# Tuning a minibinder against a flavodoxin domain

The starting design is an 82-residue minibinder that rests its first two helices against a flavodoxin domain-containing protein from Oscillospiraceae.

Target sequence: MKAEAIVYTSCTGNTRRYAYMLGKAANLPVLDLKEANLAPNTPVIYLGWLMAGGVKGLKQARKRFDVRAVCAVGMAVPSKEGKEKMARDNGLDDGVRLFYLRGGYAPKQLPWLYRTMMAVKTKSVLRQPVKTEADRMLRDAFVNGGSWVTEEQLAPVLAWLED

Starting binder: MSEELRREIMRLIKAFLRDYIEDPTFEHYLQLKEFVRLLRRRLRRRGVKDEEIKELFDEAEAYVKRNAGEEVARNYREYLRQ

Predicted structure:
């Protein structure tokens, strides 16, 4: 198993929304880094927001866990060269995959389009039964979010998990 | 409408379609139907003509036909773009 849990640090809510979406799709537990009660060196996927080229909380997570993949949540999609620099600047060498997830609004002239998409996705989340705390947290993340978050962006992460 | 807007609309329609084509659950059907319905309404409110809206959804149907075959494309036409 490439990862046994999902660990995240969030400031704006977008990282948390992606973490719970990924956890539901992959059937993995989702834990906030500050409250993660996992055995040392547990293999995890780590999600953190991107600030000034650094993934927030990554150093702390790597001290505690076996980070197998990093999802950097940012406002703009980096170029291929930008992704490679990001991996180097965060010390991600062989064996650690880096994924980028867009968390900001689309270009200024299109926010209504993305609000339309999010209205549909939020209504879909609201239709699902709330059986577990994870279900409730996913629902809360969508109801209180106002950003550009899509399941499509998680597809490469899910594909990596299934290899 | 602008080419940038048209391209982004098609990208989102295709994302919902791909979810449904690859995993045809009732929930994916509802998401697609809801998105098409809301998108049509909001395009009309923004002054997009019905002919241009039809062109968008016809392109989406062609995408379904190429990627999932005639039967799925007919179901999209009959049930999802209402």
């Amino acid at each position: 198993m490439k990862a046994e849990a999902i660990v995240y640090t969030s400031c704006t809510g977008n990282t948390r929304r992606y973490a719970y979406m990924l956890g539901k799709a992959a059937n993995l537990p989702v834990l906030d880094l500050k409250e993660a009660n996992l055995a040392p060196n547990t293999p995890v996927i780590y999600l953190g927001w991107l600030m000034a080229g650094g993934v927030k909380g990554l150093k702390q997570a790597r001290k505690r866990f076996d980070v197998r993949a990093v999802c950097a949540v940012g406002m703009a999609v980096p170029s291929k060269e930008g992704k490679e620099k990001m991996a180097r600047d965060n010390g991600l060498d062989d064996g650690v995959r880096l994924f980028y997830l867009r968390g900001g609004y689309a270009p200024k002239q299109l926010p209504w389009l993305y609000r339309t998409m999010m209205a549909v996705k939020t209504k879909s989340v609201l239709r699902q039964p709330v059986k577990t705390e994870a279900d409730r947290m996913l629902r809360d993340a969508f109801v209180n979010g106002g950003s550009w978050v899509t399941e499509e962006q998680l597809a490469p992460v899910l594909a990596w998990l299934e290899d | 409408m602008s080419e940038e807007l048209r391209r982004e609309i098609m990208r989102l329609i295709k994302a919902f379609l791909r979810d449904y084509i690859e995993d045809p659950t009732f929930e994916h059907y509802l998401q697609l139907k809801e998105f098409v319905r809301l998108l049509r309404r909001r395009l009309r409110r923004r002054g997009v003509k019905d002919e241009e809206i039809k062109e968008l959804f016809d392109e989406a149907e062609a995408y379904v036909k190429r990627n999932a075959g005639e039967e799925v494309a007919r179901n999209y036409r009959e049930y999802l773009r209402q």

Binder residues L12, F16 and F35 cover a largely hydrophobic helical surface that includes target L113, M117 and V120. At one end, binder helix 2 gathers around target W112. At the other, binder D19, E27 and E34 form salt bridges with target K121, R127 and K123, respectively.

All structures and binding outcomes here are predictions, with no affinity measurements behind them.

## 1. E27->Q + R42->D

Problem: What happens when helix 2 has one charge neutralized and another reversed?

Solution: The pair is predicted to impair binding. Q27 keeps hydrogen bonding to target S124 but loses the R127 salt bridge. D42 still meets target W112, although binder L39 and L43 no longer do. Either change could be responsible, and the start remains the running best.

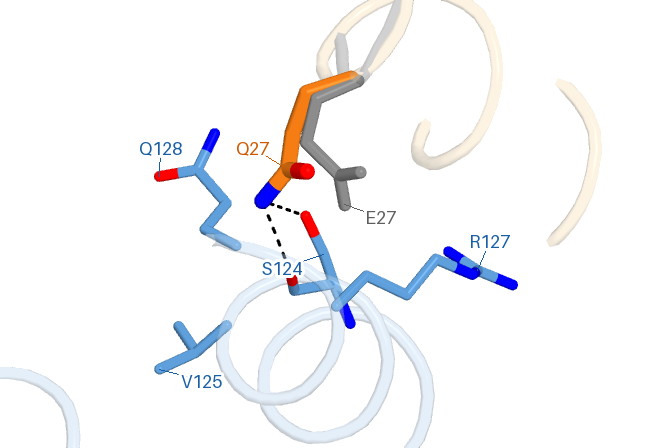
E27->Q near target S124, R127 and Q128, with the old side chain gray, the new one orange and target residues blue. In every panel, a dashed line is a polar contact in that particular model; only those that persist from model to model count as bonds in the text.

## 2. L5->I

Problem: Does the branching of this helix 1 side chain matter?

Solution: Predicted binding is essentially unchanged. Isoleucine keeps target L110 but gives up W112, suggesting that this particular contact is dispensable. The change is not kept.

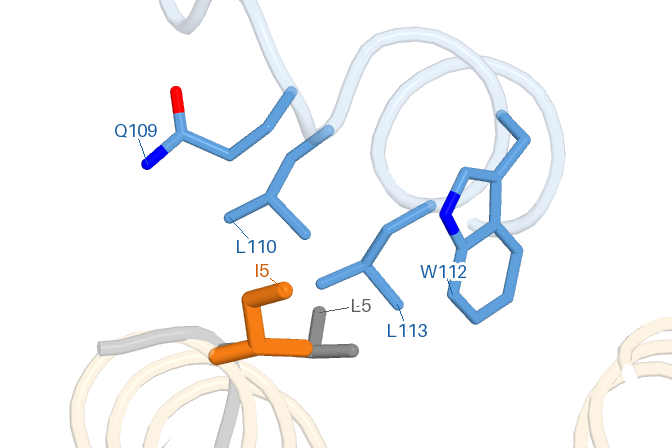
L5->I beside target L110 and W112.

## 3. A15->G

Problem: What does removing a methyl group from helix 1 do?

Solution: It is predicted to improve binding greatly, giving a new running best. Alanine lies against target E152, whereas glycine just grazes A52. Binder E8 and E22 gain salt bridges to target K56 and K85, and binder R11 hydrogen bonds to the target's M51 backbone. Glycine usually destabilizes helices, but here its small size may let the helix settle differently.

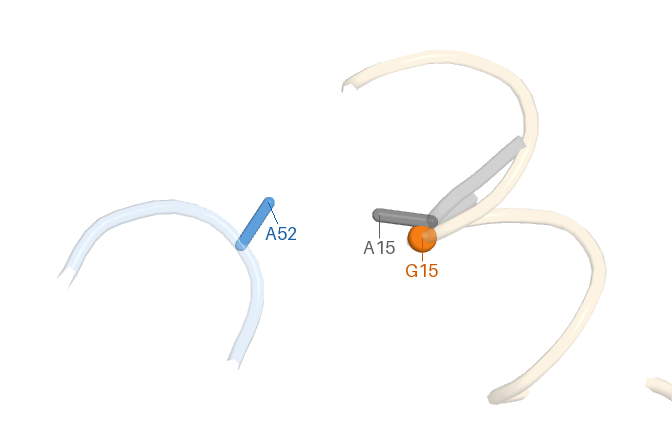
A15->G beside target A52.

## 4. F35->G

Problem: How does glycine fare in place of a helix 2 ring?

Solution: This mutant is predicted to bind far worse. Phenylalanine covers target T116, M117 and V120, while glycine scarcely reaches V120. The change probably leaves a hydrophobic cavity and loosens the helix.

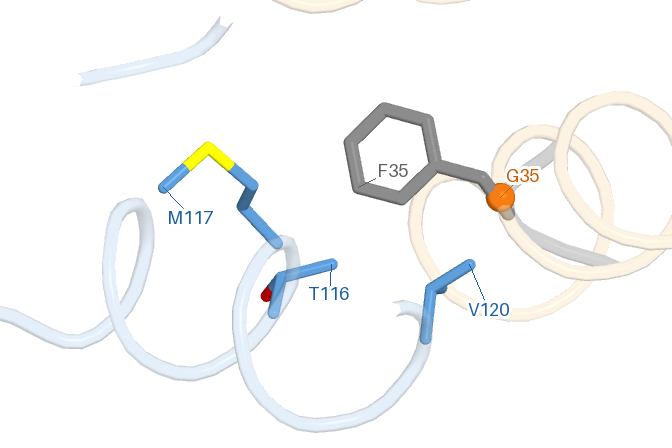
F35->G opposite target T116, M117 and V120.

## 5. E8->N + E22->R

Problem: What follows from replacing two acids in helix 1?

Solution: The combination is computed to be unfavorable. N8 retains a hydrogen bond to target Y114 but loses the K56 salt bridge. R22 loses the bridge to target K85 and finds no lasting partner. Either missing charge pair could contribute.

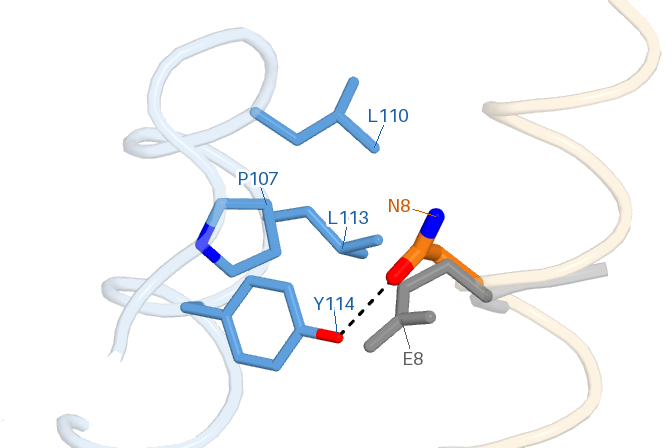
E8->N near target L110 and Y114.

## 6. R11->F

Problem: What if an aromatic ring replaces this helix 1 arginine?

Solution: The change is predicted to improve binding and joins the running best. A hydrogen bond to the target's M51 backbone gives way to packing against M51 and G54. A neutral ring may suit this patch, beside target K56, better than a flexible positive side chain.

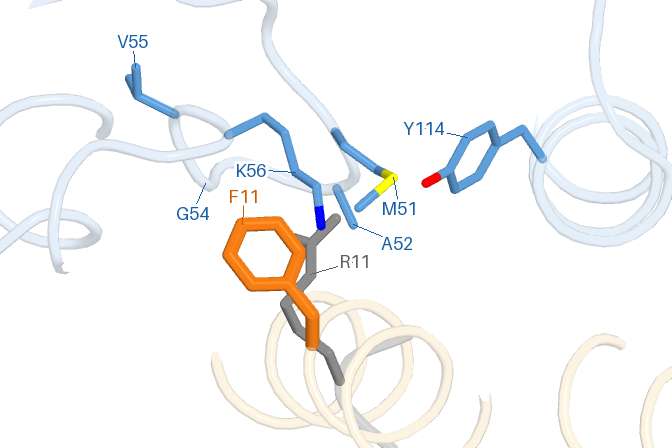
R11->F near target M51, G54 and K56.

## 7. E8->R

Problem: How does reversing this helix 1 charge play out?

Solution: It is computed to be strongly unfavorable. Arginine hydrogen bonds to target Q109, but forfeits the K56 salt bridge and Y114 hydrogen bond. Binder R18 and D19 also lose bridges to target D89 and K85, suggesting a disturbance along the helix.

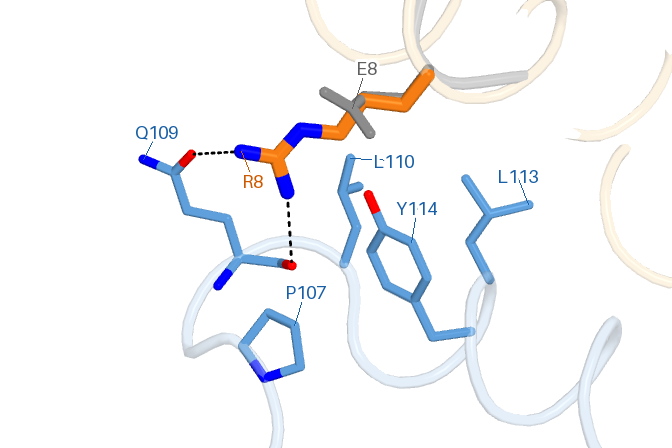
E8->R near target Q109, L110 and Y114.

## 8. R18->P + L43->P

Problem: What does a proline in each interface helix do?

Solution: Together they are predicted to impair binding severely. P18 touches target D89 without arginine's salt bridge, and P43 loses target W112. Proline lacks the backbone NH that helices use for hydrogen bonding, so distortion is plausible at either site.

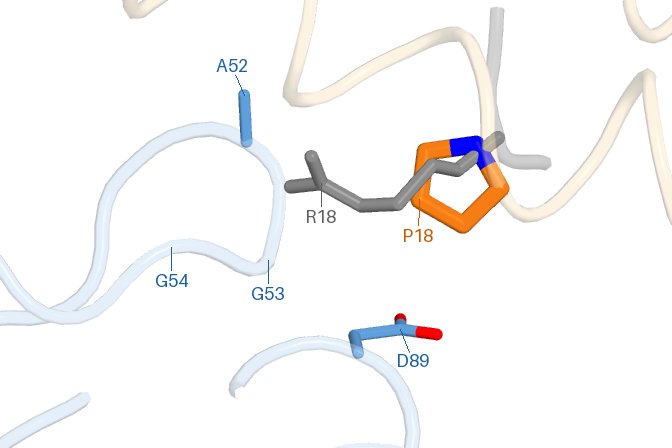
R18->P near target G53 and D89.

## 9. L39->W

Problem: How does a larger hydrophobic residue fare here in helix 2?

Solution: The mutant is predicted to bind much worse. Tryptophan trades leucine's contact with target W112 for L113 and T116, while binder F35 loses target T116. The bulky ring may crowd its neighbor.

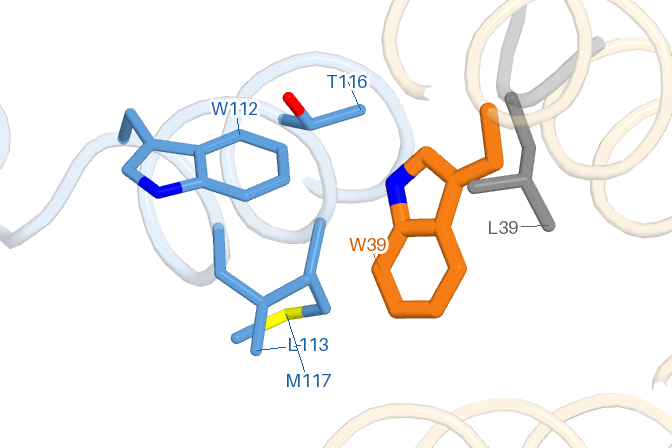
L39->W near target W112, L113 and T116.

## 10. E34->H

Problem: What if histidine replaces this helix 2 acid?

Solution: The change is computed to be about neutral and is set aside. Histidine preserves packing against target V120 and K123 without the salt bridges to K123 and R127. Those bridges may add little, perhaps because water competes for the charges.

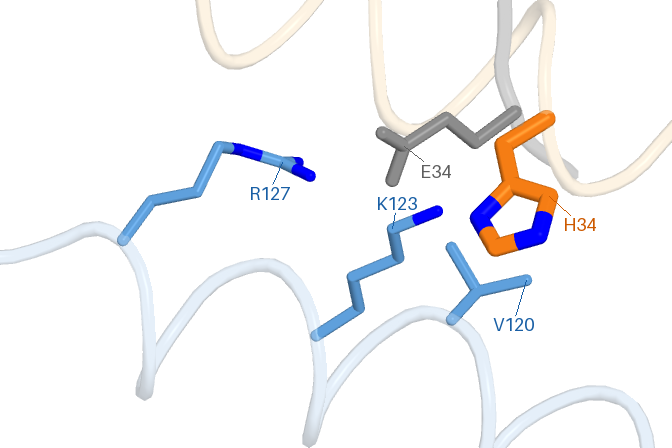
E34->H beside target V120, K123 and R127.

## 11. Q31->N + R46->K

Problem: Do two conservative swaps in helix 2 make a difference?

Solution: Predicted binding holds steady, and neither is kept. The shorter N31 still meets target V120 and S124, exchanging a hydrogen bond to K121 for one to R127. K46 leans on target W112 as arginine does.

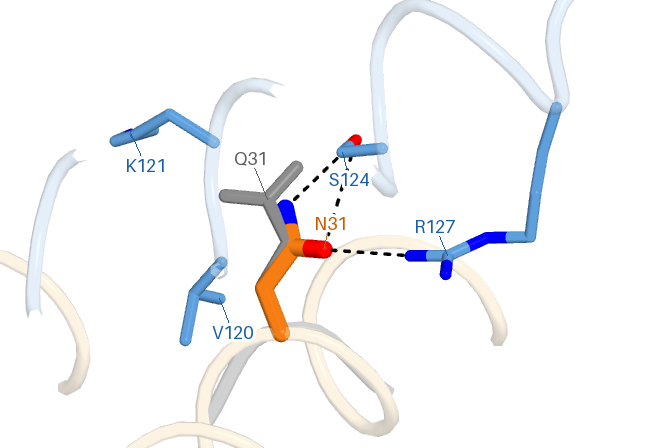
Q31->N among target V120, K121, S124 and R127.

## 12. E22->R + L80->I

Problem: What comes of pairing a helix 1 charge reversal with a helix 4 swap?

Solution: The pair is computed to be favorable and becomes the running best. E22 bridges to target R88 but sits near the negative D89, whereas R22 pairs with D89. I80, like L80, has no persistent target contact. The new bridge is a plausible cause, but neither change is tested alone, and E22->R also appears in unfavorable mutant 5, in a different background.

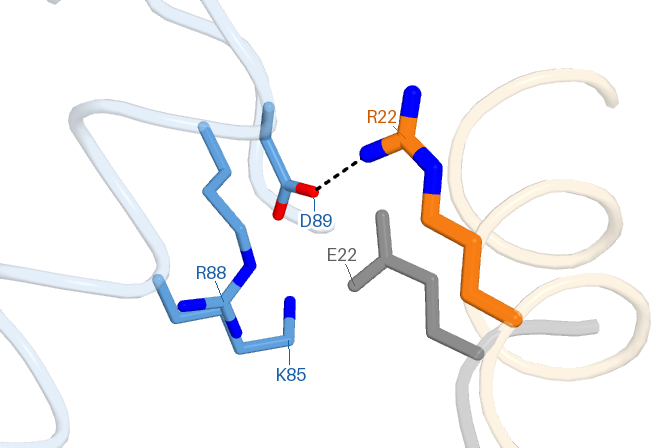
E22->R near target K85, R88 and D89.

## 13. E8->Y

Problem: How does an aromatic residue fare at this helix 1 position?

Solution: Tyrosine is predicted to impair binding sharply. It rests on target L110, losing both the K56 salt bridge and the Y114 hydrogen bond. Asparagine and arginine also lose that bridge, which suggests the negative charge matters.

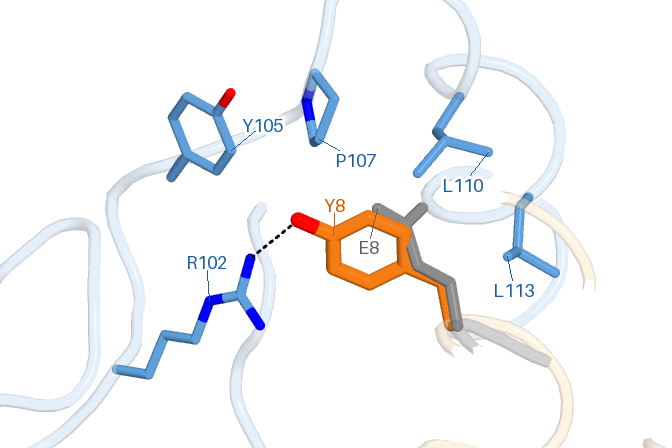
E8->Y near target P107, L110 and L113.

## 14. L39->A

Problem: What does trimming this helix 2 leucine do?

Solution: Computed binding hardly moves, so leucine stays. Alanine leaves target W112 and only brushes T116. Taken with the tryptophan mutant, this suggests the site tolerates lost bulk much better than added bulk.

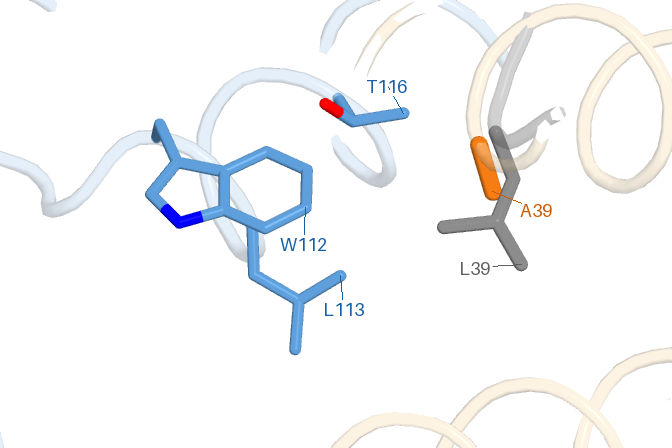
L39->A near target W112 and T116.

## 15. L12->F

Problem: What if this helix 1 leucine becomes aromatic?

Solution: The mutant is predicted to bind worse. Phenylalanine keeps target L113, Y114 and M117 and adds M51, so the contacts alone do not explain the decline.

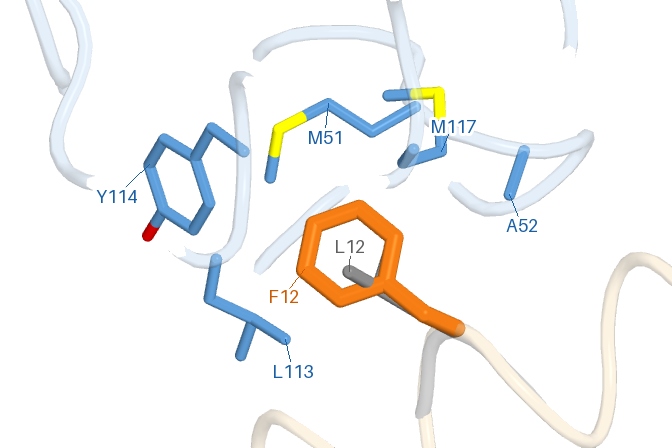
L12->F among target M51, L113, Y114 and M117.

## 16. R46->E

Problem: Does charge matter near the end of helix 2?

Solution: The reversal makes little predicted difference and is not adopted. Glutamate only skims target W112, where arginine packs, and binder R42 loses its hold on target T116. This edge appears forgiving.

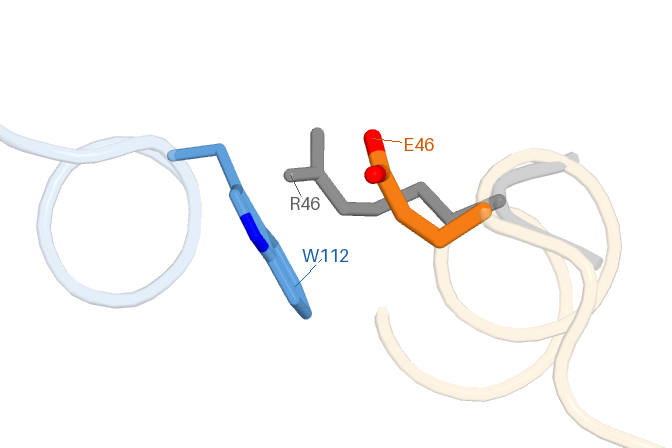
R46->E beside target W112.

## 17. R42->Q

Problem: What happens when this helix 2 arginine turns neutral?

Solution: Binding is predicted to stay level, and arginine remains. Glutamine keeps target W112 but drops the packing and hydrogen bond with T116. This hints that mutant 1 suffers from its new aspartate or from E27->Q, more than from losing arginine.

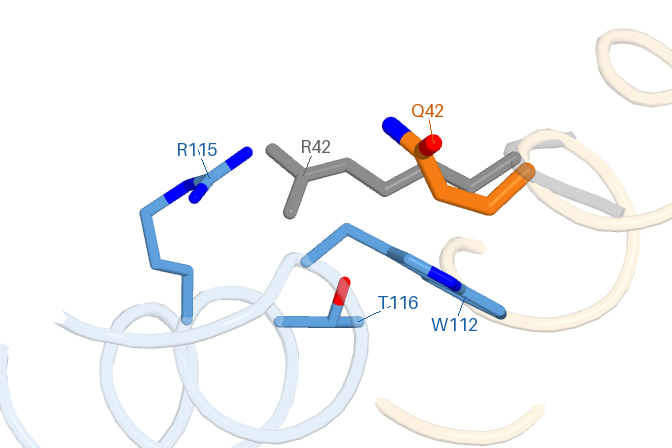
R42->Q near target W112, R115 and T116.

## 18. L12->V + K49->S

Problem: What do smaller residues in helix 1 and a loop do?

Solution: The pair is computed to be roughly neutral and is not kept. V12 retains target L113 and M117 and exchanges Y114 for M51. Binder position 49 has no stable target contact in either form.

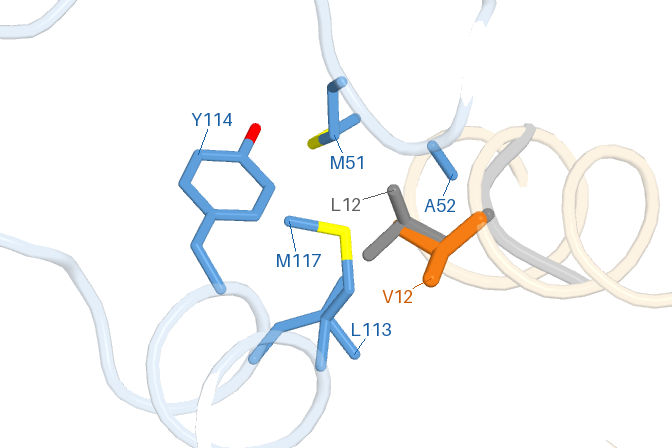
L12->V among target M51, L113, Y114 and M117.

## The final design and what the target wants

The overall best is mutant 12, carrying R11->F + A15->G + E22->R + L80->I. It is predicted to bind far better than the start, with a confidently modelled interface.

Final binder: MSEELRREIMFLIKGFLRDYIRDPTFEHYLQLKEFVRLLRRRLRRRGVKDEEIKELFDEAEAYVKRNAGEEVARNYREYIRQ

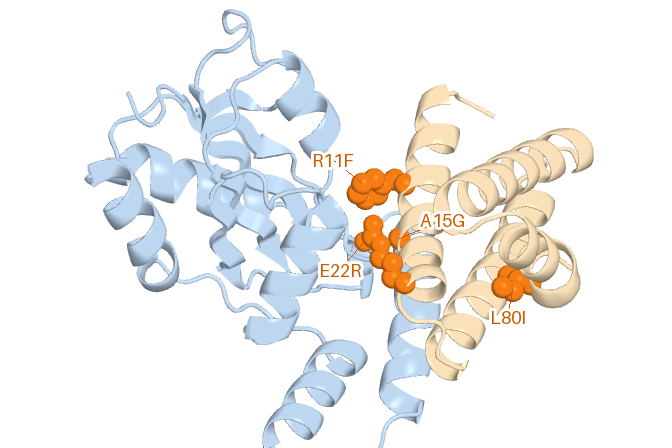
The final complex, with the target pale blue, the binder pale orange and side chains that differ from the start as orange spheres.

The predictions favor a hydrophobic center, with binder L12, F16 and F35 covering target L113, M117 and V120. Position 35 appears to need bulk, while position 12 prefers an aliphatic side chain to a ring. Along helix 1, they favor glycine at 15, phenylalanine at 11 against the target's M51 to K56 loop, and glutamate at 8 to engage target K56 and Y114. Arginines at binder 18 and 22 complement target D89, though neither is tested alone.

Binder positions 5, 34, 42 and 46 allow some variation. The computed outcomes argue against replacing binder E8, stripping F35, enlarging L12 or L39, or putting prolines into the interface helices.